Student: How does a small helical binder grip a surface where greasy side chains lie among polar groups that must give up water on contact? The target is a leucine-rich repeat protein from the FCB group of bacteria.

Target sequence: MRNKLLILSCFLSISFWAQNTYVPDDNFEQALIDLGYDNVLDDYVLTSNITNVTSLQISNKGIQDLTGIESFTSLQQLFYIIMY

Starting binder: SATTIIIATQIIRLIVAIATTLIKDIKDEYKEKVKEKGGPDEKDEKEAQRKIDEVIDTALNLMKAVRKAAAA

Backbone model:
Amino acid sequence: MRNKLLILSCFLSISFWAQNTYVPDDNFEQALIDLGYDNVLDDYVLTSNITNVTSLQISNKGIQDLTGIESFTSLQQLFYIIMY
Amino acid sequence: SATTIIIATQIIRLIVAIATTLIKDIKDEYKEKVKEKGGPDEKDEKEAQRKIDEVIDTALNLMKAVRKAAAA
Repeated sequence: MRNKLLILSCFLSISFWAQNTYVPDDNFEQALIDLGYDNVLDDYVLTSNITNVTSLQISNKGIQDLTGIESFTSLQQLFYIIMY
Repeated sequence: SATTIIIATQIIRLIVAIATTLIKDIKDEYKEKVKEKGGPDEKDEKEAQRKIDEVIDTALNLMKAVRKAAAA
């Protein structure tokens, strides 16, 4: 049934965007890789890996853009220590 | 509702953009103080860190409040 295949294709596409958080700062994404929340520098992190994180330490990573932090919906503490 | 979720998402993105800009400004101010003094100073570093911690805490609380309002 062609309509069922189209519905499935739409569902799969929506599921990708619901499951992946855009993290354009490579230093931020690398920090997430170092912490074990991501595995490749591709500007995305699997959202299910980060939604339950309550404390995040990303000090001294050279991060300039915190885009993606909005998906850390359980986050209560973010350690962003300034280093010269 | 879908409309409520869309509005909340845009507000949250704005909060992140503002926080990012404020943190950048604090870091730039600290870098200028390091240059003027010829090196890092512990008091200046702690003050810059305090300001950054405050921006982050405020942004996290605002995002939480926006999500709560959107869920009601």

Tutor: It has to cover the carbon while giving any buried polar groups new partners, and this minibinder has two helices to work with. Every structure and binding verdict here is a prediction from a modeled interface, not a measurement.

Student: What does I12→L + L60→P do? Binder I12, in the first helix, touches target E70, and L60, in the second, touches target L75.

Tutor: The mutant is predicted to bind more weakly, so the start remains the running best. No reliable pose emerges. Proline lacks the backbone NH that a helix needs and may distort this one, but the leucine could contribute too.

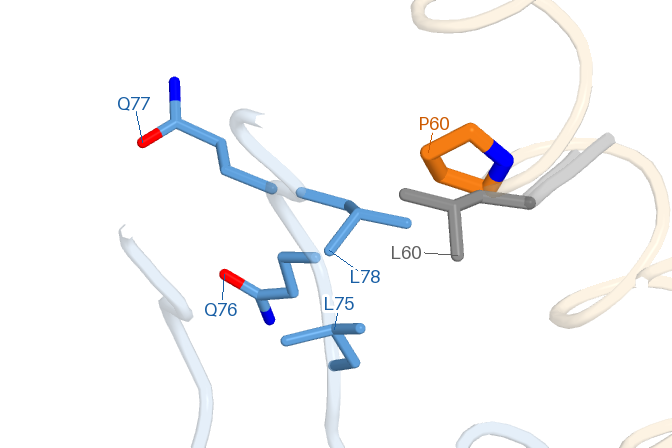
Binder L60→P is shown near target L75, Q76, Q77 and L78, with the old side chain gray, the new one orange and target residues blue. Dashes in these pictures mark polar contacts in a single prediction; the text follows the consensus of the predictions, so the two can differ.

Student: And K27→F? This first-helix lysine lies against target Y80 and I82, hydrogen-bonding to Y80 and to the backbone of target I63.

Tutor: Predicted affinity is essentially unchanged, and the mutation is not kept. Phenylalanine retains only the I82 contact, while binder T20 comes to touch target D65. Nonpolar contact may roughly offset the lost hydrogen bonds.

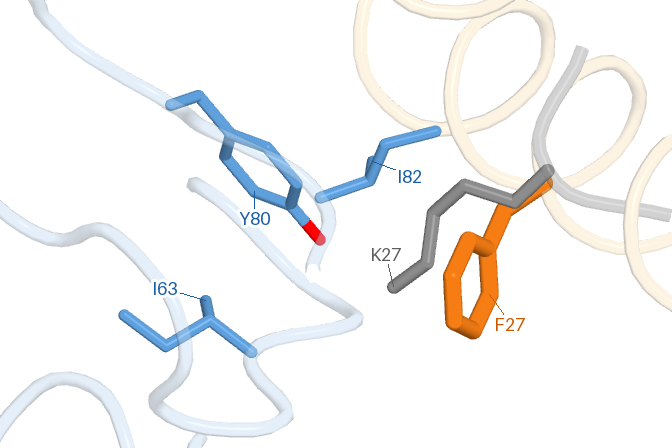
Binder K27→F is shown with target I63, Y80 and I82.

Student: What about replacing that lysine in K27→N + M63→I? Binder M63, in the second helix, rests against target E70.

Tutor: This mutant is predicted to bind far more tightly and becomes the running best. N27 touches target Y80, I81 and I82 and hydrogen-bonds to the I82 backbone, while binder I63 still meets E70. The pose shifts, and binder K24 now bonds to the side chain and backbone of target Q64. Binder Y30 leaves target I82, P40 leaves target Y84, and Q49 loses its bond to the target's Y80 backbone. A short amide may suit a close approach to the target backbone, though neither mutation can be credited alone.

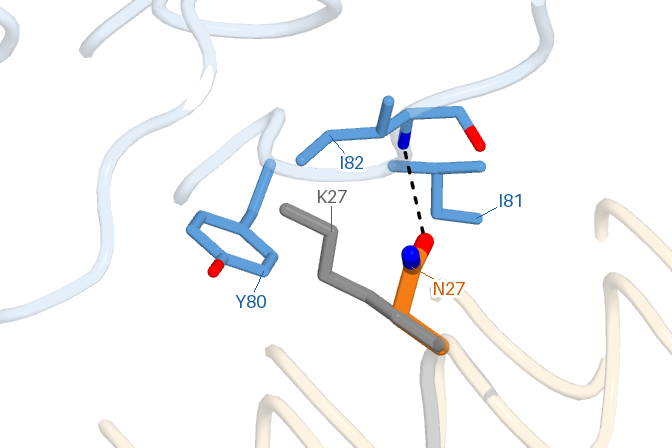
Binder K27→N is shown with target Y80, I81 and I82, the old binder laid onto the new pose.

Student: How does K24→Y + V34→M fare? Both sit in the first helix, K24 bonded to target Q64 and V34 against target M83.

Tutor: Predicted affinity decreases sharply, so both are dropped. Y24 only grazes target Y80, M34 still meets M83, and binder K31 gains contact with target I82. Losing the Q64 bonds is a plausible cost, since a rigid ring cannot reach as a flexible lysine does.

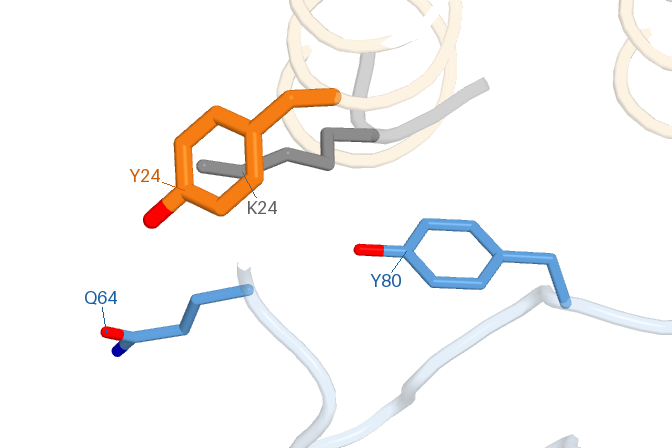
Binder K24→Y is shown with target Q64 and Y80.

Student: What of I23→E + K24→P? Binder I23 leans on target Y80, next to the lysine that holds target Q64.

Tutor: The calculation strongly disfavors the pair and finds no dependable pose. Glutamate puts a charge where carbon meets an aromatic ring, while proline removes the lysine's bonds and may bend the helix. Either could be responsible.

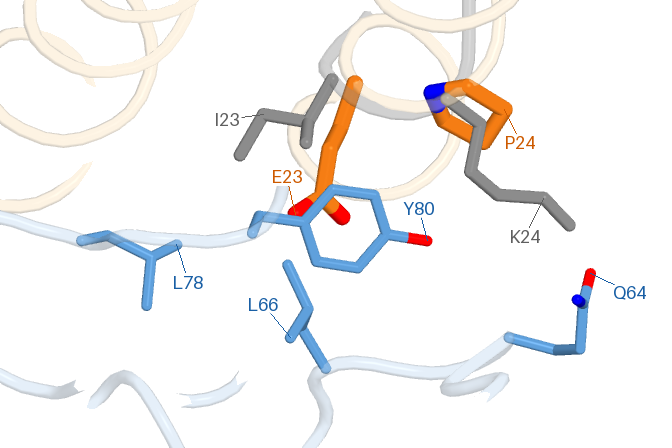
Binder I23→E + K24→P is laid onto the earlier design's pose, beside target Q64, L66, L78 and Y80.

Student: And K24→L + R67→I? Besides K24 at target Q64, this changes a second-helix arginine bonded to the backbone of target E70.

Tutor: By the model, it is much less likely to bind, and its placement is uncertain. Neither new side chain can donate a hydrogen bond, so the binder probably loses a polar anchor on each helix.

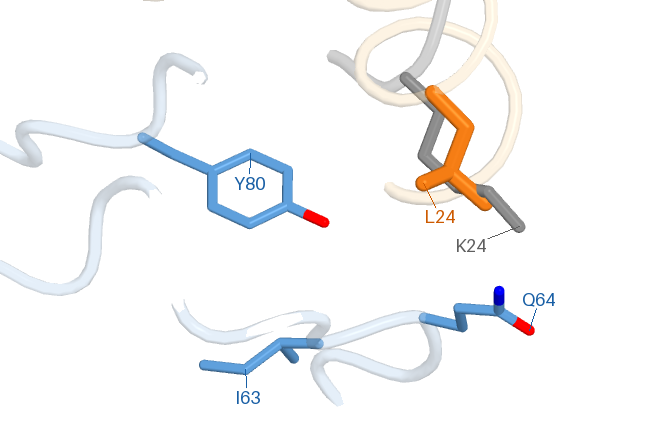
Binder K24→L is shown with target I63, Q64 and Y80.

Student: What happens with T20→I + K24→T? In the first helix, T20 hydrogen-bonds to the backbone of target L66, a turn from K24 and its target partner Q64.

Tutor: Binding is predicted to be far weaker, with no trustworthy pose. Isoleucine lacks the hydroxyl used at position 20, and threonine at 24 may be too short to reach Q64.

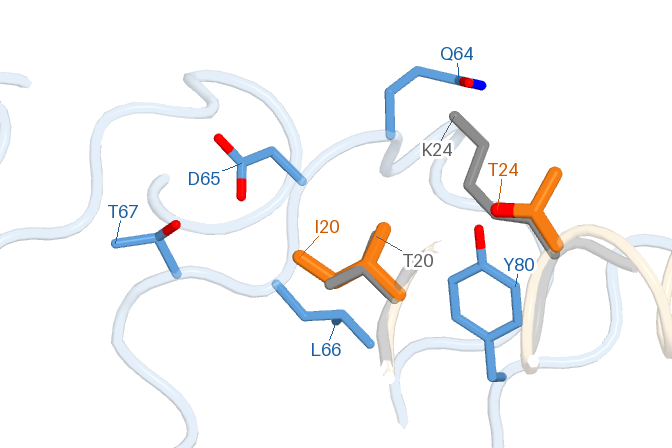
Binder T20→I + K24→T is laid onto the earlier design's pose, near target Q64, D65, L66, T67 and Y80.

Student: What about I52→T alone? This second-helix isoleucine nestles against target L78 and I81.

Tutor: It is predicted to destabilize the complex greatly, and the running best stands. T52 merely brushes target L78, Y80 and I81. Binder Y30 also loses target M83, and I56 loses target L75. In this sequence, the smaller, more polar side chain seems to loosen the hydrophobic fit.

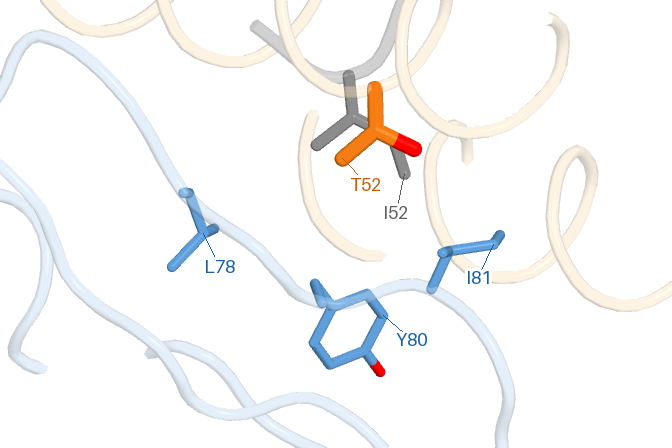
Binder I52→T is shown with target L78, Y80 and I81.

Student: Farther along that helix, what does I56→M + L60→V do? I56 contacts target L75 and L78, while L60 skims target I69, E70, F72 and L75.

Tutor: Predicted affinity falls steeply, and the model cannot place the binder with confidence. Both positions stay nonpolar, so shape may matter: methionine is longer and more flexible, while valine is shorter and less comfortable in a helix.

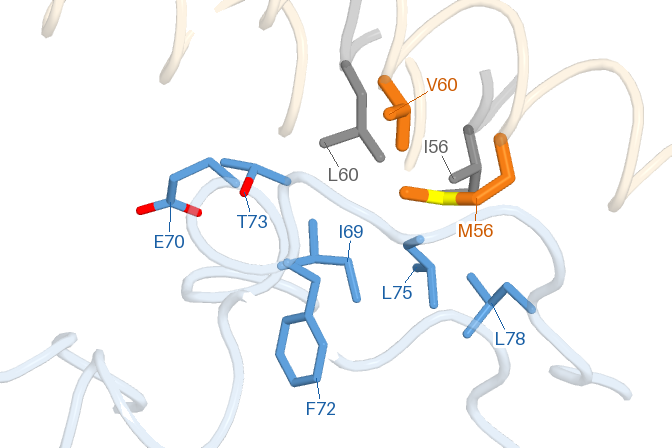
Binder I56→M + L60→V is shown with target I69, E70, F72, L75 and L78.

Student: And V55→T? This second-helix valine has no consistent contact with the target.

Tutor: Predicted affinity increases, making this the running best. T55 has no consistent target contact either. A hydroxyl replaces a methyl with little change in shape, and the contacts do not explain the gain.

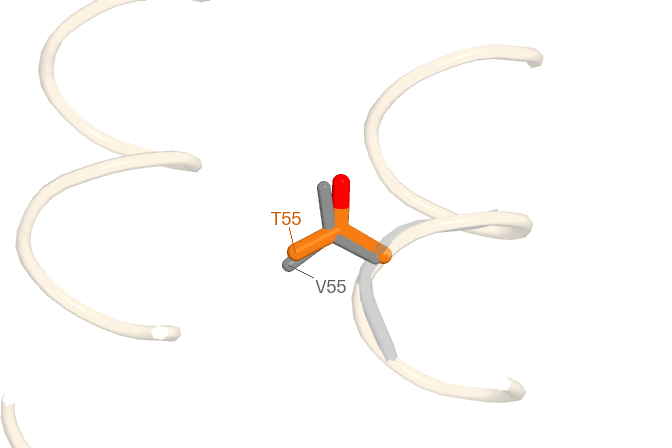
Binder V55→T is shown, with no target residue close enough to draw.

Student: How about Q49→R + D53→N? Both second-helix residues hydrogen-bond to the backbone of target L78, and Q49 also touches target F79.

Tutor: The mutant is strongly disfavored by the calculation and set aside. N53 keeps its backbone bond, but R49 keeps only the F79 contact. Binder T20 loses its bond to target L66, and V34 leaves target M83. Glutamine both donates and accepts hydrogen bonds, which may suit this strand better than arginine, though removing the charge at 53 could also matter.

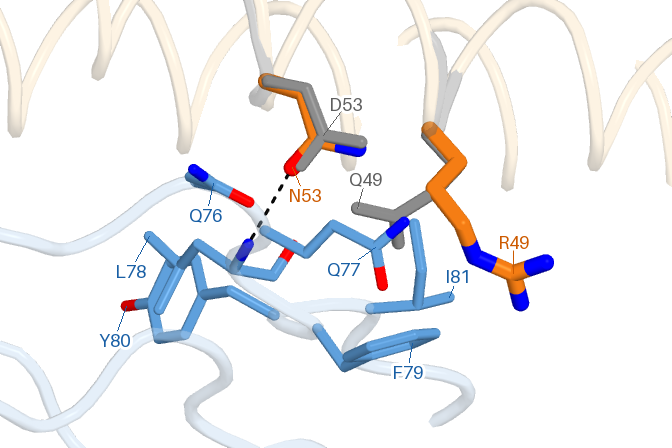
Binder Q49→R + D53→N is shown along target Q76 through I81.

Student: What comes of I52→T + D57→S? I52 still sits against target L78 and I81, while D57, on the same helix, has no regular target partner.

Tutor: The pair is predicted to bind more tightly and becomes the running best. T52 rests on L78, and S57 lightly touches target Q76. Binder T20, Y30 and K31 gain contact with target L66, Y84 and I82, respectively. Binder N27 stops packing against target I82, and Y30 and V34 leave target M83.

So threonine at 52 depends on context. Unlike the earlier mutant, this one also carries T55 and S57, and either may let the helices settle differently around the smaller side chain.

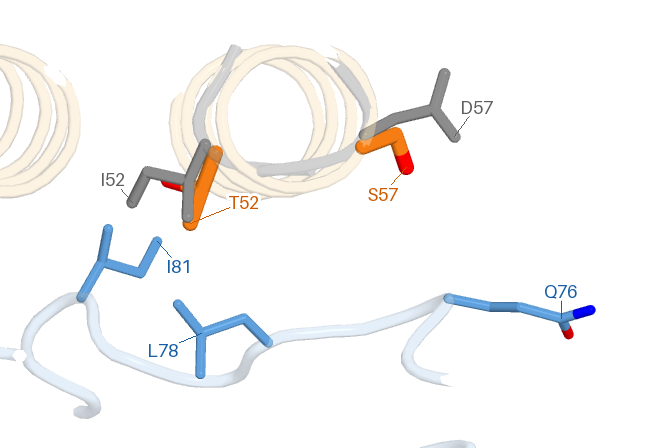
Binder I52→T + D57→S is shown with target Q76, L78 and I81.

Student: What about L14→I? This first-helix leucine makes no lasting contact with the target.

Tutor: The model makes it much less likely to bind, so leucine stays. I14 makes no lasting contact either, leaving the interface without an explanation. Branching nearer the backbone might disturb the binder's own fold.

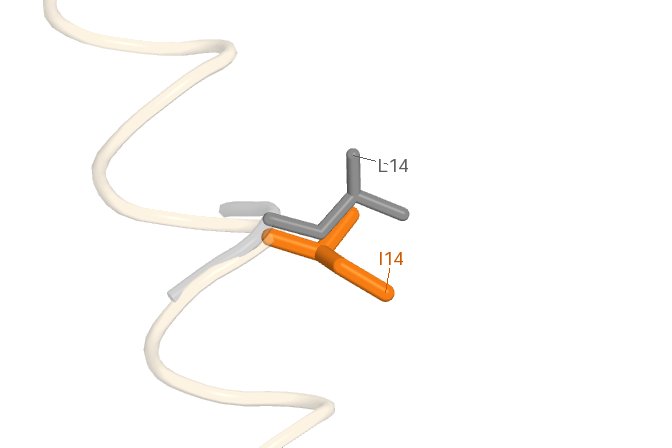
Binder L14→I is shown, with no target residue near enough to appear.

Student: And I56→M by itself? Binder I56 now touches target I69 and L78.

Tutor: Predicted affinity decreases greatly. M56 keeps both partners and adds target L75, and binder K24 settles against target Q64. However, binder T20 loses both its bond and its packing with target L66, and Y30 leaves target Y84. The longer side chain may gain local contact by displacing the rest of the interface.

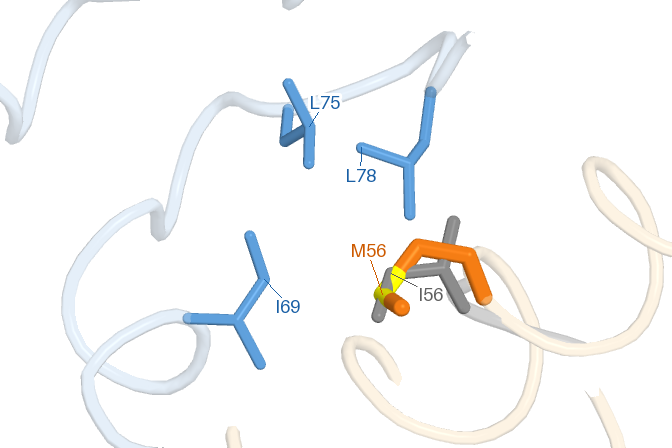
Binder I56→M is shown with target I69, L75 and L78.

Student: How does V34→N + R67→I do? Binder V34 now lies against target Y84, and R67 still bonds to the target's E70 backbone.

Tutor: It is predicted to bind much more weakly, with no clear pose. Asparagine offers the aromatic ring less nonpolar surface, and isoleucine cannot replace arginine's hydrogen bond. Their likely costs cannot be separated here.

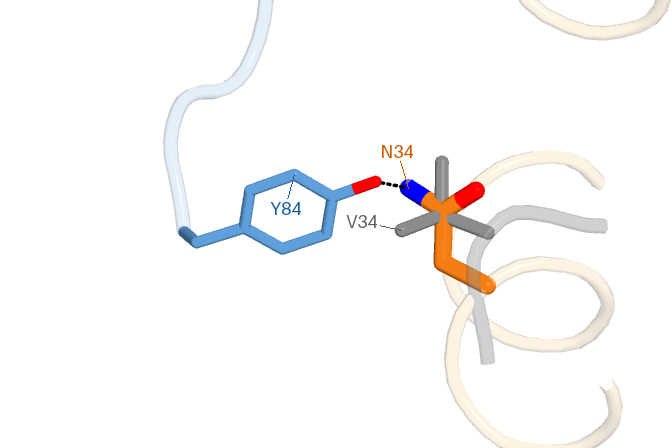
Binder V34→N is shown with target Y84.

Student: What about K31→V + D53→L? First-helix K31 touches target I82, while D53 touches target Q77 and bonds to the target's L78 backbone.

Tutor: Together they are predicted to destabilize the complex severely, and the pose is unresolved. Leucine could leave a backbone group on the target strand without a partner, and valine may lack the reach of lysine's carbon chain.

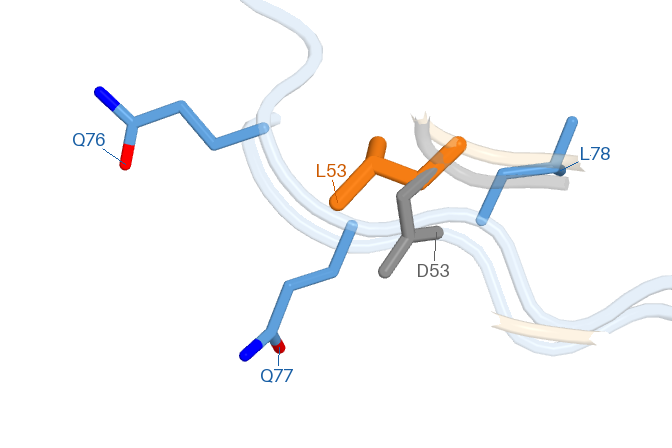
Binder D53→L is shown with target Q76, Q77 and L78.

Student: And E45→S + L60→E? In the second helix, E45 contacts target M83, and L60 now leans on target E70.

Tutor: The calculation heavily disfavors this mutant and gives no convincing placement. A glutamate at 60 may repel target E70, while serine at 45 may fall short of M83.

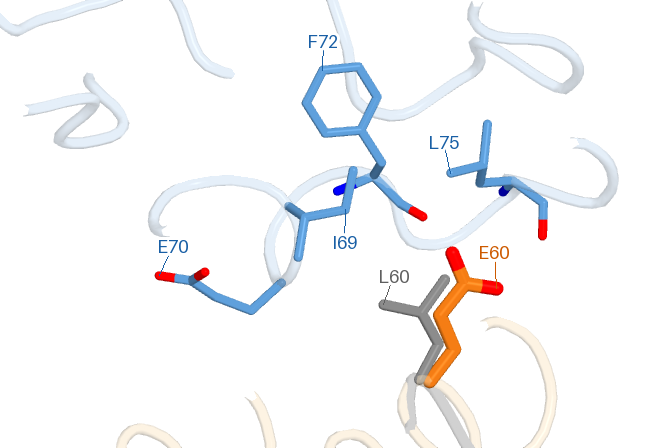
Binder L60→E is laid onto the earlier design's pose, near target I69, E70, F72 and L75.

Student: What does V34→F do, where the binder's valine meets target Y84?

Tutor: Much weaker binding is predicted, so valine stays. F34 only grazes target M83 and Y84, and P40, in the binder's loop, loses Y84, although K24 gains packing with target Q64. The ring is probably too bulky to fit where valine does.

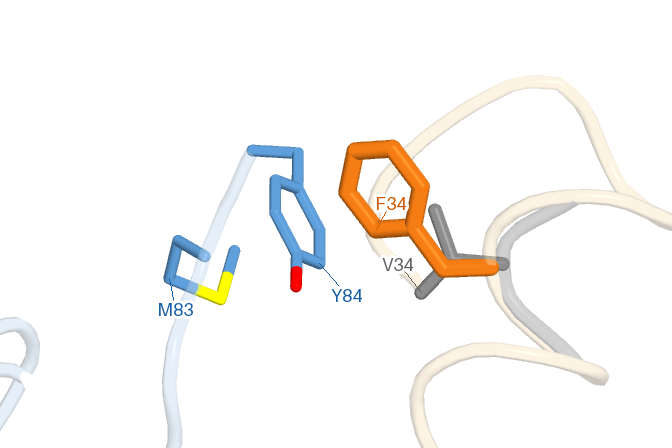
Binder V34→F is shown with target M83 and Y84.

Student: Which design is best overall?

Tutor: It carries K27→N + I52→T + V55→T + D57→S + M63→I. It is predicted to bind far more tightly than the start, and its interface is modeled with confidence.

Final sequence: SATTIIIATQIIRLIVAIATTLIKDINDEYKEKVKEKGGPDEKDEKEAQRKTDETISTALNLIKAVRKAAAA

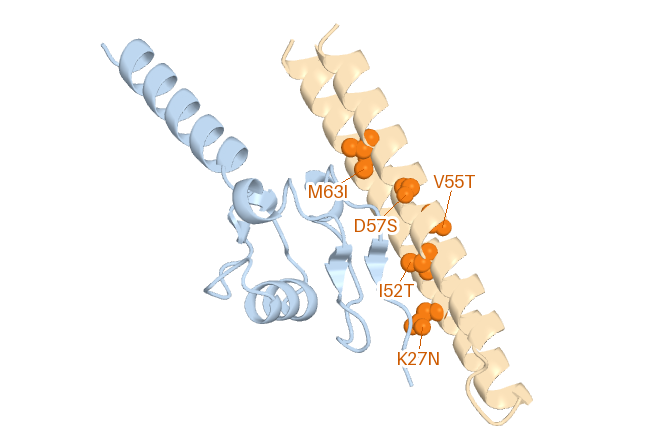
The whole final complex is shown with the target pale blue, the binder pale orange and side chains that differ from the start as orange spheres.

Student: What does this target ask of a binder, then?

Tutor: The predictions favor closely fitted nonpolar contacts interspersed with hydrogen bonds to the target backbone. Those bonds run from the binder's T20 hydroxyl to target L66, the N27 amide to target I82, Q49 and D53 to target L78, and R67 to target E70. Binder K24 adds a long, flexible donor for target Q64. Every mutant replacing it is strongly disfavored, although each carries another mutation too.

For packing, the favored design uses aliphatic side chains: I12, V16, L60 and I63 around target I69 and E70, I23 at target Y80, I56 at target I69 and L78, and compact V34 at target Y84. Binder Y30 and K31 help cover target I82. Threonine at 52 is favored only in the design that also has T55 and S57.

The predictions argue against helical prolines, nonpolar replacements for the hydrogen-bonding residues and acidic side chains at 23 or 60, though all of that evidence comes from paired mutations. Single mutations warn against phenylalanine at 34 and methionine at 56, and positions 14 and 55 show that even residues without steady target contact can change predicted affinity.